The starting design is a 67-residue minibinder with three helices, and the model cannot place it with confidence anywhere on its target, an archaeal ribbon-helix-helix protein of the CopG domain-containing family. Nothing here has been assayed: the structures and all effects on binding are predictions.

Target sequence: MITISARIDKEIAEEIERIVKKKGVDRSAVIRELLKIGIQEFKLREALELVRERRITVWKAAEIAGLSYREMLEKFREHNVPFPITEEELARELEEISSE

Starting binder: MDELKIALAILIDLVRYIKDNPEEFSEDTIKNLFKELGDYAISLLTDKESIEVFKKAFKRFYREFVE

Backbone model:
Amino acid sequence: MITISARIDKEIAEEIERIVKKKGVDRSAVIRELLKIGIQEFKLREALELVRERRITVWKAAEIAGLSYREMLEKFREHNVPFPITEEELARELEEISSE
Amino acid sequence: MDELKIALAILIDLVRYIKDNPEEFSEDTIKNLFKELGDYAISLLTDKESIEVFKKAFKRFYREFVE
Repeated sequence: MITISARIDKEIAEEIERIVKKKGVDRSAVIRELLKIGIQEFKLREALELVRERRITVWKAAEIAGLSYREMLEKFREHNVPFPITEEELARELEEISSE
Repeated sequence: MDELKIALAILIDLVRYIKDNPEEFSEDTIKNLFKELGDYAISLLTDKESIEVFKKAFKRFYREFVE
């Protein structure tokens, strides 16, 4: 376990103290959980953007976000991210399969 | 769209993922991914004709990696 120091806005500090008081858990535990959630959200947003740009597969996006494949599909729906395979690409793959 | 198009898109996405990461997958891992994905994708299908089309596509792609 390592120590990191940062200055935070008063409003954020007040919200942290509200969570500490409400949950009855120590301040360090609250901060660690909030950072974990924030890092997970950051990774999700990065993965979604890469899929929108057609740079990665859905499987890779799920890996980056730390989600199961099914969870990642739900995130696509929630964030209006189109599945990264076009109707044209799909039709081409289907035609190739049928011809064999 | 059809649930069939979604199911096929999921399968093709897996194929692309494996091809993009050839050093990350053992044959056993590939078999497990195809099984899990196939079970999920086929669960989206309700009509017999769509299921048969999906099974044909699945077998074609699976053969590429496992046989």

Each step is made on the best design so far and compared with it. Swaps carry forward only if they improve on that design.

## Step 1: Leu37→Ala

What happens when Leu37→Ala trims a side chain in the binder's second helix? The swap is predicted to boost binding greatly, and it is kept. The binder now has a defined position, with Ala37 against the target's Trp59. A methyl group probably leaves room for the broad indole ring where leucine crowds it.

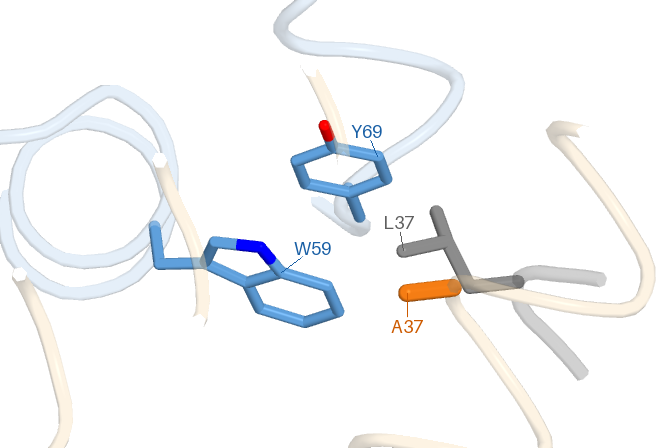
Leu37→Ala, with the old side chain in gray, the new one in orange, and the target's Trp59 and Tyr69 in blue. Each close-up shows one of several predicted models, with close polar atoms joined by dashes; some don't hold up in repeat predictions, and the text doesn't count them.

## Step 2: Leu14→Phe and Arg63→Asn

How does the binder take Leu14→Phe in its first helix, with Arg63→Asn in its third? It scores below the best design so far. Phe14 touches the target's Trp59 as leucine does, and binder position 63 has no lasting contact either way. However, the binder's Asp13 stops resting on Trp59, and its Arg60 loses a salt bridge to target Glu93. The larger ring may disturb the fit, though the swaps cannot be judged separately.

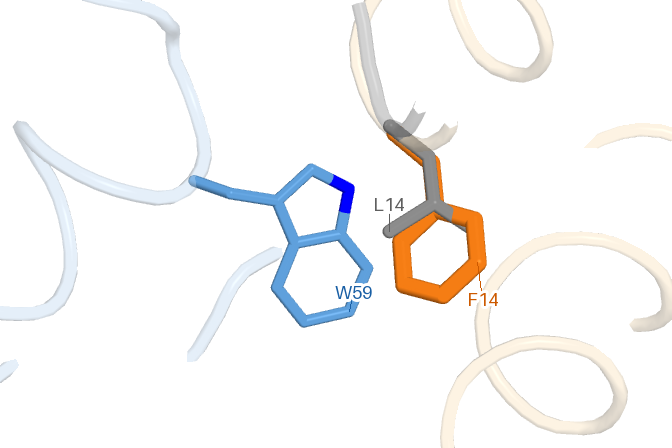
Leu14→Phe beside the target's Trp59.

## Step 3: Asp13→Ala

What if Asp13→Ala removes a charge from the first helix? The predicted loss is large. Asp13 lies against target Thr57, Val58, Trp59 and Phe83 and hydrogen-bonds to the backbone of Val58 and Trp59; with alanine, the binder has no reliable placement. Those two residues begin a target helix, where backbone NH groups typically lack partners, so the carboxylate probably anchors the binder by capping it.

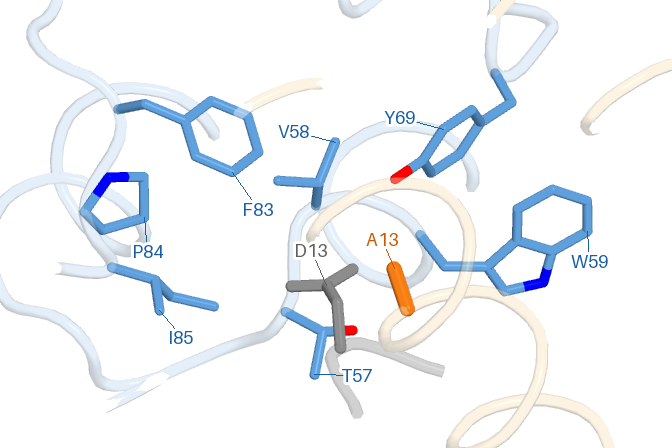
Asp13→Ala among target residues including Thr57, Val58, Trp59 and Phe83.

## Step 4: Arg16→Phe and Tyr40→Trp

Where do Arg16→Phe in the first helix and Tyr40→Trp in the second lead? Together they are expected to reduce affinity sharply. Phe16 reaches target Ile85 and relieves a like-charge encounter with target Arg54, but gives up arginine's salt bridge to target Glu89. Trp40 holds on to the target's Arg70 and Leu73 while losing Tyr69. Elsewhere, binder Glu36 leaves target Trp59. Either swap could be responsible.

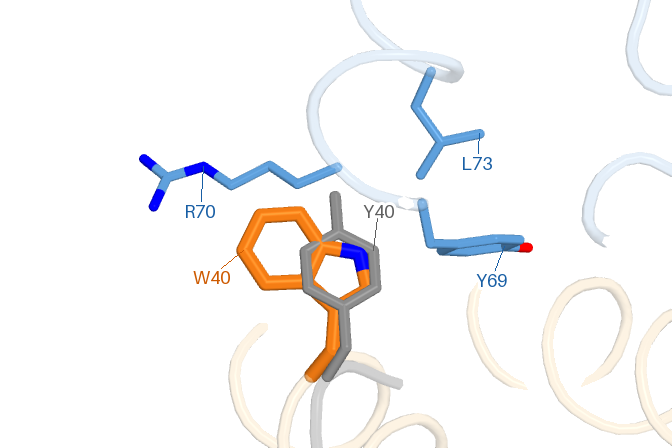
Tyr40→Trp with the target's Tyr69, Arg70 and Leu73.

## Step 5: Leu14→Trp

And Leu14→Trp, on its own? This design is far less likely to bind, by the model. Leucine sits against the target's Trp59, whereas tryptophan leaves the whole binding arrangement uncertain. A second indole is plausibly too bulky for the space.

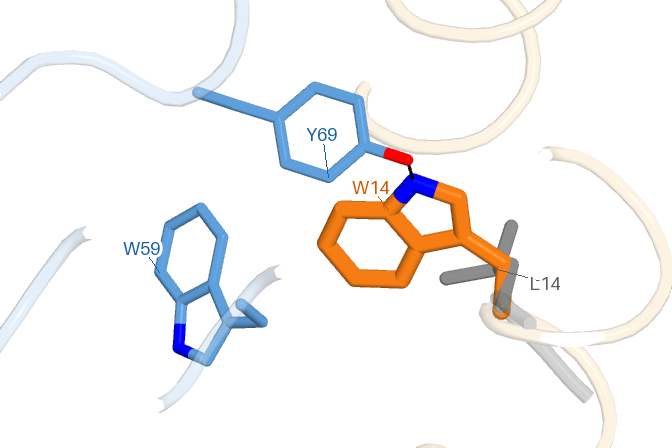
Leu14→Trp near the target's Trp59 and Tyr69.

## Step 6: Tyr17→Leu

What does Tyr17→Leu do, one turn farther along the first helix? It is predicted to diminish binding severely. Tyrosine covers target Thr57, Trp59 and Lys60 and hydrogen-bonds to target Glu63. With leucine, the model finds no convincing way to seat the binder. Ring and hydroxyl go together here, so either might be what is missed.

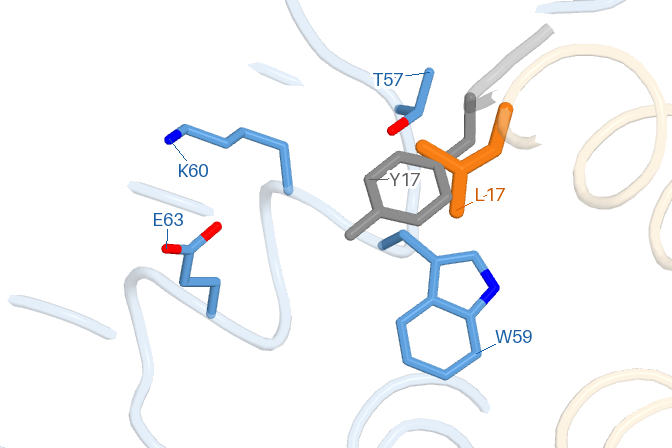
Tyr17→Leu with the target's Thr57, Trp59, Lys60 and Glu63.

## Step 7: Tyr17→Phe

What if only the hydroxyl goes, through Tyr17→Phe? That is a predicted loss, though a smaller one than with leucine. The ring still meets target Thr57, Trp59 and Lys60, but the bond to Glu63 disappears, and binder Asp13 and Ala37 no longer press on Trp59. Taken together, the two swaps suggest that both the flat ring and its polar tip contribute.

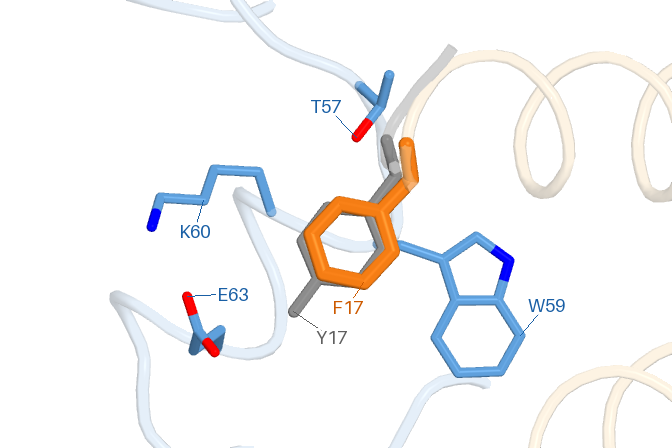
Tyr17→Phe alongside target residues Thr57, Trp59, Lys60 and Glu63.

## Step 8: Glu36→Lys and Lys56→Arg

What comes of reversing a second-helix charge with Glu36→Lys while making Lys56→Arg in the third helix? Predicted binding is about unchanged, and neither swap is kept. Lys36 loses glutamate's contact with target Trp59. Arg56 stays against target Ile97 and adds a hydrogen bond to its backbone, while binder Leu8's neighbor one turn earlier, Leu4, reaches target Leu94. These changes may cancel, or each may matter little.

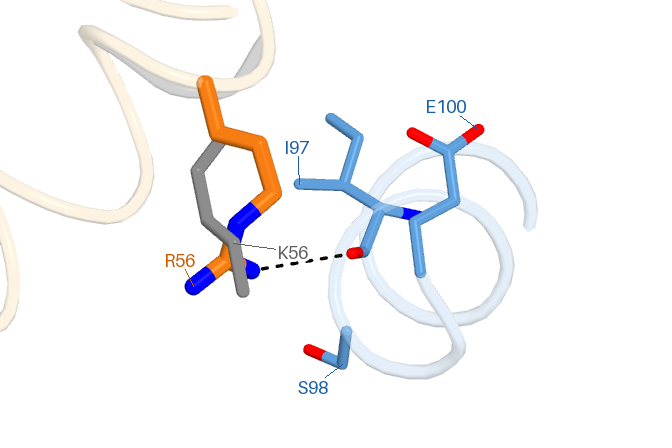
Lys56→Arg near the target's Ile97, Ser98 and Glu100.

## Step 9: Asn21→Asp and Glu64→Lys

How about Asn21→Asp in a binder loop, paired with Glu64→Lys in the third helix? The pair is expected to enhance affinity, and both carry forward. Neither position touches the target consistently before or after, so direct contacts do not explain the result.

Elsewhere, binder Ala9 gains target Ile85, binder Ile12 gains target Leu90, and the binder's Arg16 replaces its Arg60 in a salt bridge with target Glu93. Binder Met1 and Lys56 lose contacts. Lys64 might suit the target's acidic final helix from a distance, but neither swap is tested alone.

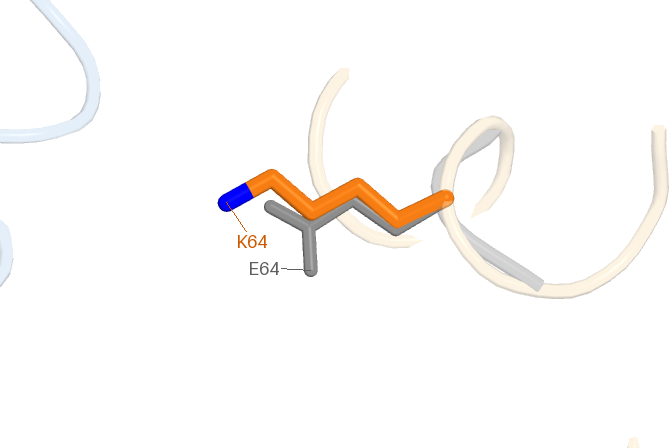
Glu64→Lys, with the old binder laid onto the new pose and no target residue near enough to draw.

## Step 10: Ile10→Ala

What follows when Ile10→Ala shrinks a hydrophobic residue in the first helix? It scores above the best design so far and takes its place. Isoleucine touches target Tyr69 and Phe83. Alanine retains Tyr69 and gains a backbone hydrogen bond with target Trp59, while binder Ser43 forms a hydrogen bond to target Arg70. The smaller side chain seems to let the helix settle close enough for these polar contacts.

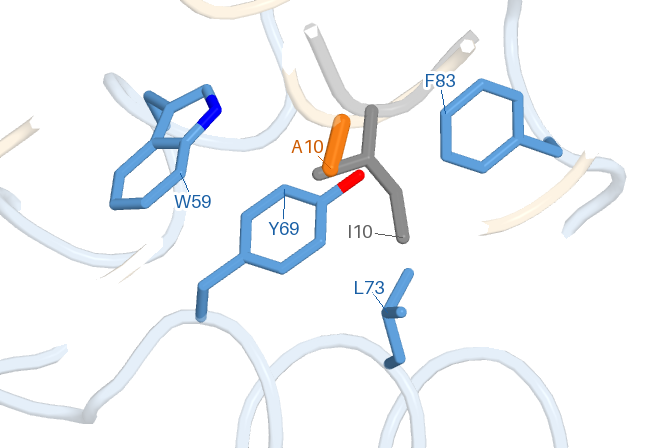
Ile10→Ala amid the target's Trp59, Tyr69, Leu73 and Phe83.

## Step 11: Ala10→Leu and Tyr17→Ala

What if bulk moves along the first helix, with Ala10→Leu and Tyr17→Ala? The design becomes less likely to bind, by the model, and the binder shifts. Leu10 meets target Leu73 and Phe83 instead of Tyr69, and lacks the backbone bond to Trp59. Ala17 still touches target Thr57 and Trp59 but loses Lys60 and Glu63. Binder Asp13 and Leu14 also let go of Trp59. New contacts with target Ile85 and Leu90 apparently do not compensate, though the blame cannot be divided between the swaps.

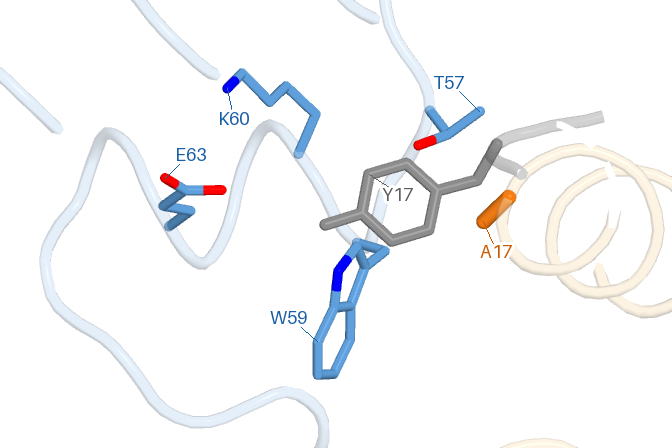
Tyr17→Ala with the target's Thr57, Trp59, Lys60 and Glu63.

## Step 12: Leu14→Ala and Ser43→Val

How do Leu14→Ala in the first helix and Ser43→Val in the second fare? They are predicted to diminish binding. Ala14 only grazes target Trp59, and valine has no hydroxyl to continue serine's hydrogen bond to target Arg70. Binder Ala10 also loses its backbone bond to Trp59. Either swap may be costly, but every variant tried at binder position 14 is consistent with leucine being a suitable size.

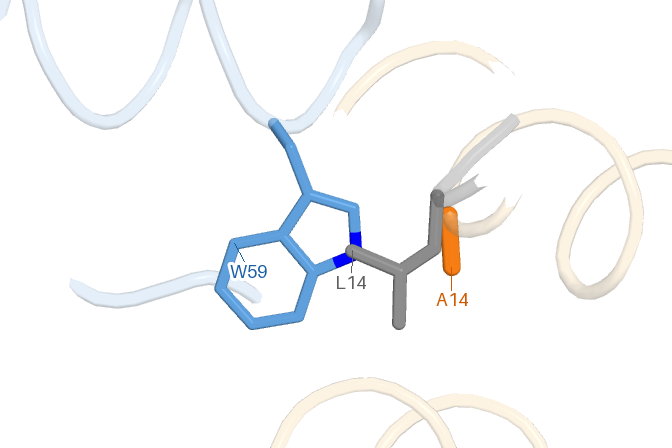
Leu14→Ala next to the target's Trp59.

## Step 13: Asp13→Thr

What does a neutral polar side chain bring, in Asp13→Thr? It brings a large predicted loss. Thr13 lies against target Phe83 and Pro84, without aspartate's hydrogen bonds to the Val58 and Trp59 backbone. Binder Ala10 and Leu14 lose their hold on Trp59 too. A lone hydroxyl on a branched side chain probably cannot match the reach and charge of a carboxylate.

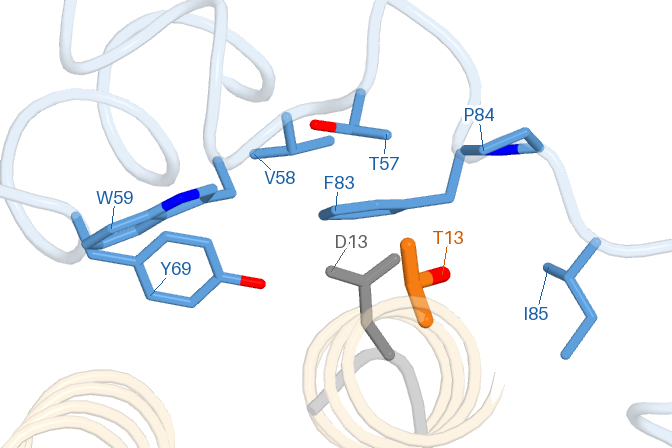
Asp13→Thr among target residues including Val58, Trp59, Phe83 and Pro84.

## Step 14: Ala9→Ile

What is the effect of adding hydrophobic surface to the first helix with Ala9→Ile? It is expected to reduce affinity. Alanine rests on target Phe83, while isoleucine contacts target Ile85 and Leu90 instead, and binder Arg16 loses Ile85. The larger residue appears to displace useful packing as it makes its own.

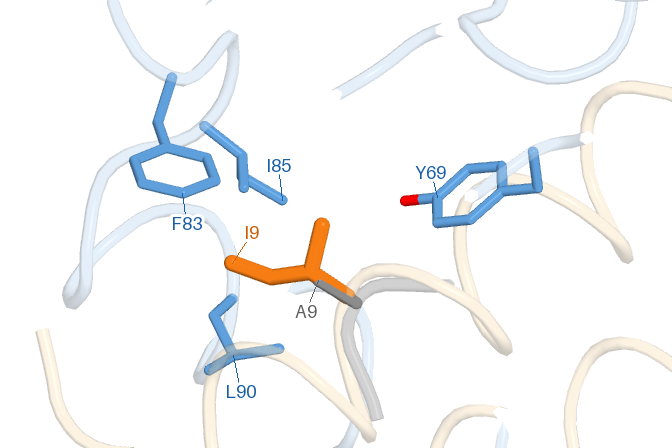
Ala9→Ile with the target's Tyr69, Phe83, Ile85 and Leu90.

## Step 15: Ile12→Leu

What if Ile12→Leu changes the branching of a first-helix side chain? The design scores about level with the best so far, so isoleucine stays. Leucine preserves the contacts with target Ile85 and Glu93 and adds Leu90. This site seems to accept either shape, and the extra contact brings no clear predicted benefit.

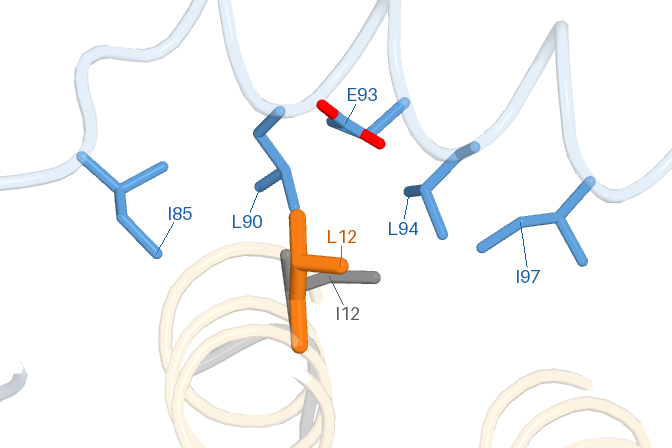
Ile12→Leu near target residues including Ile85, Leu90 and Glu93.

## Step 16: Asp13→Ala and Arg60→Lys

How does Asp13→Ala behave alongside Arg60→Lys in the binder's third helix? The combination scores far below the best design so far. The new lysine trades arginine's contacts with target Ile97 for salt bridges to target Glu93, Glu96 and Glu100. Ala13, however, loses aspartate's backbone bonds and merely brushes target Pro84, and binder Ala10 loses its bond to target Trp59. Since Asp13→Ala alone is a large predicted loss in step 3, it is the likely cause, and the new salt bridges do not make up for it.

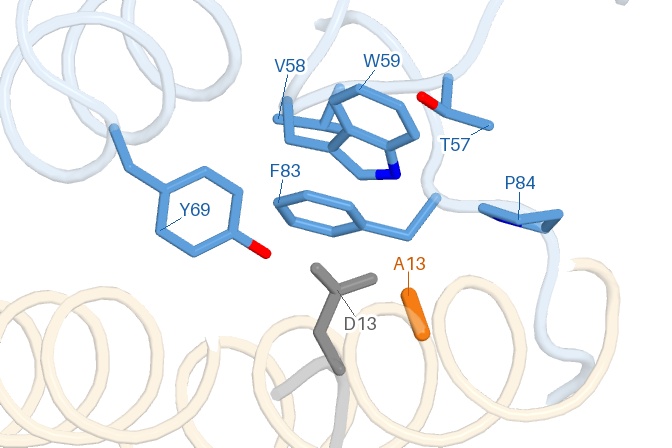
Asp13→Ala with target residues including Thr57, Val58, Trp59 and Pro84.

## The best design and what the target wants

The best design overall comes from step 10 and carries Leu37→Ala, Asn21→Asp, Glu64→Lys and Ile10→Ala. It scores far above the start, and its interface is modelled with confidence.

Final binder: MDELKIALAALIDLVRYIKDDPEEFSEDTIKNLFKEAGDYAISLLTDKESIEVFKKAFKRFYRKFVE

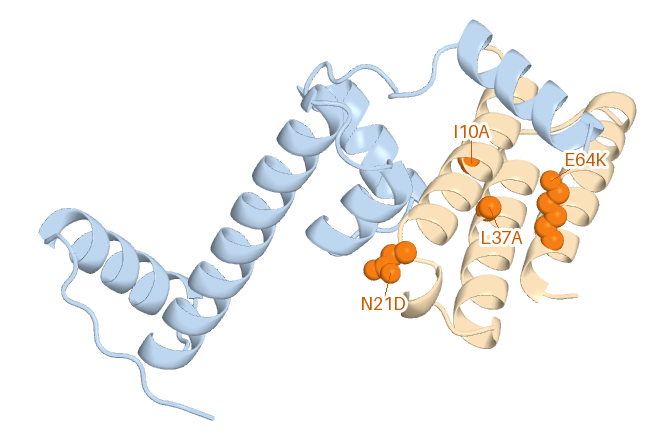
The whole final complex, with the target in pale blue, the binder in pale orange, and side chains that differ from the start as orange spheres.

The predictions favor a binder built around the target's Trp59 and the start of its helix. Binder position 13 calls for aspartate, which bonds to the backbone there. Position 17 favors tyrosine, with its ring against target Thr57, Trp59 and Lys60 and its hydroxyl reaching Glu63. Close by, size appears decisive: the binder does best with alanine at positions 37 and 10 and a medium-sized leucine at 14.

Around that center, the binder's Tyr40 and Ser43 supply a ring and a hydroxyl for the target patch formed by Tyr69, Arg70 and Leu73. A small binder Ala9 suits target Phe83, and either isoleucine or leucine serves at binder position 12. Positive residues face the target's acidic final helix, where binder Lys5, Arg16 and Lys64 pair with Glu87, Glu93 and Glu100 in the final model, although none of these bridges is tested in isolation.

The predictions argue against crowding target Trp59, enlarging the binder's interface alanines, or removing the hydroxyl or ring of its Tyr17. Above all, they favor keeping binder Asp13 on the target backbone, even when a replacement comes with new contacts elsewhere.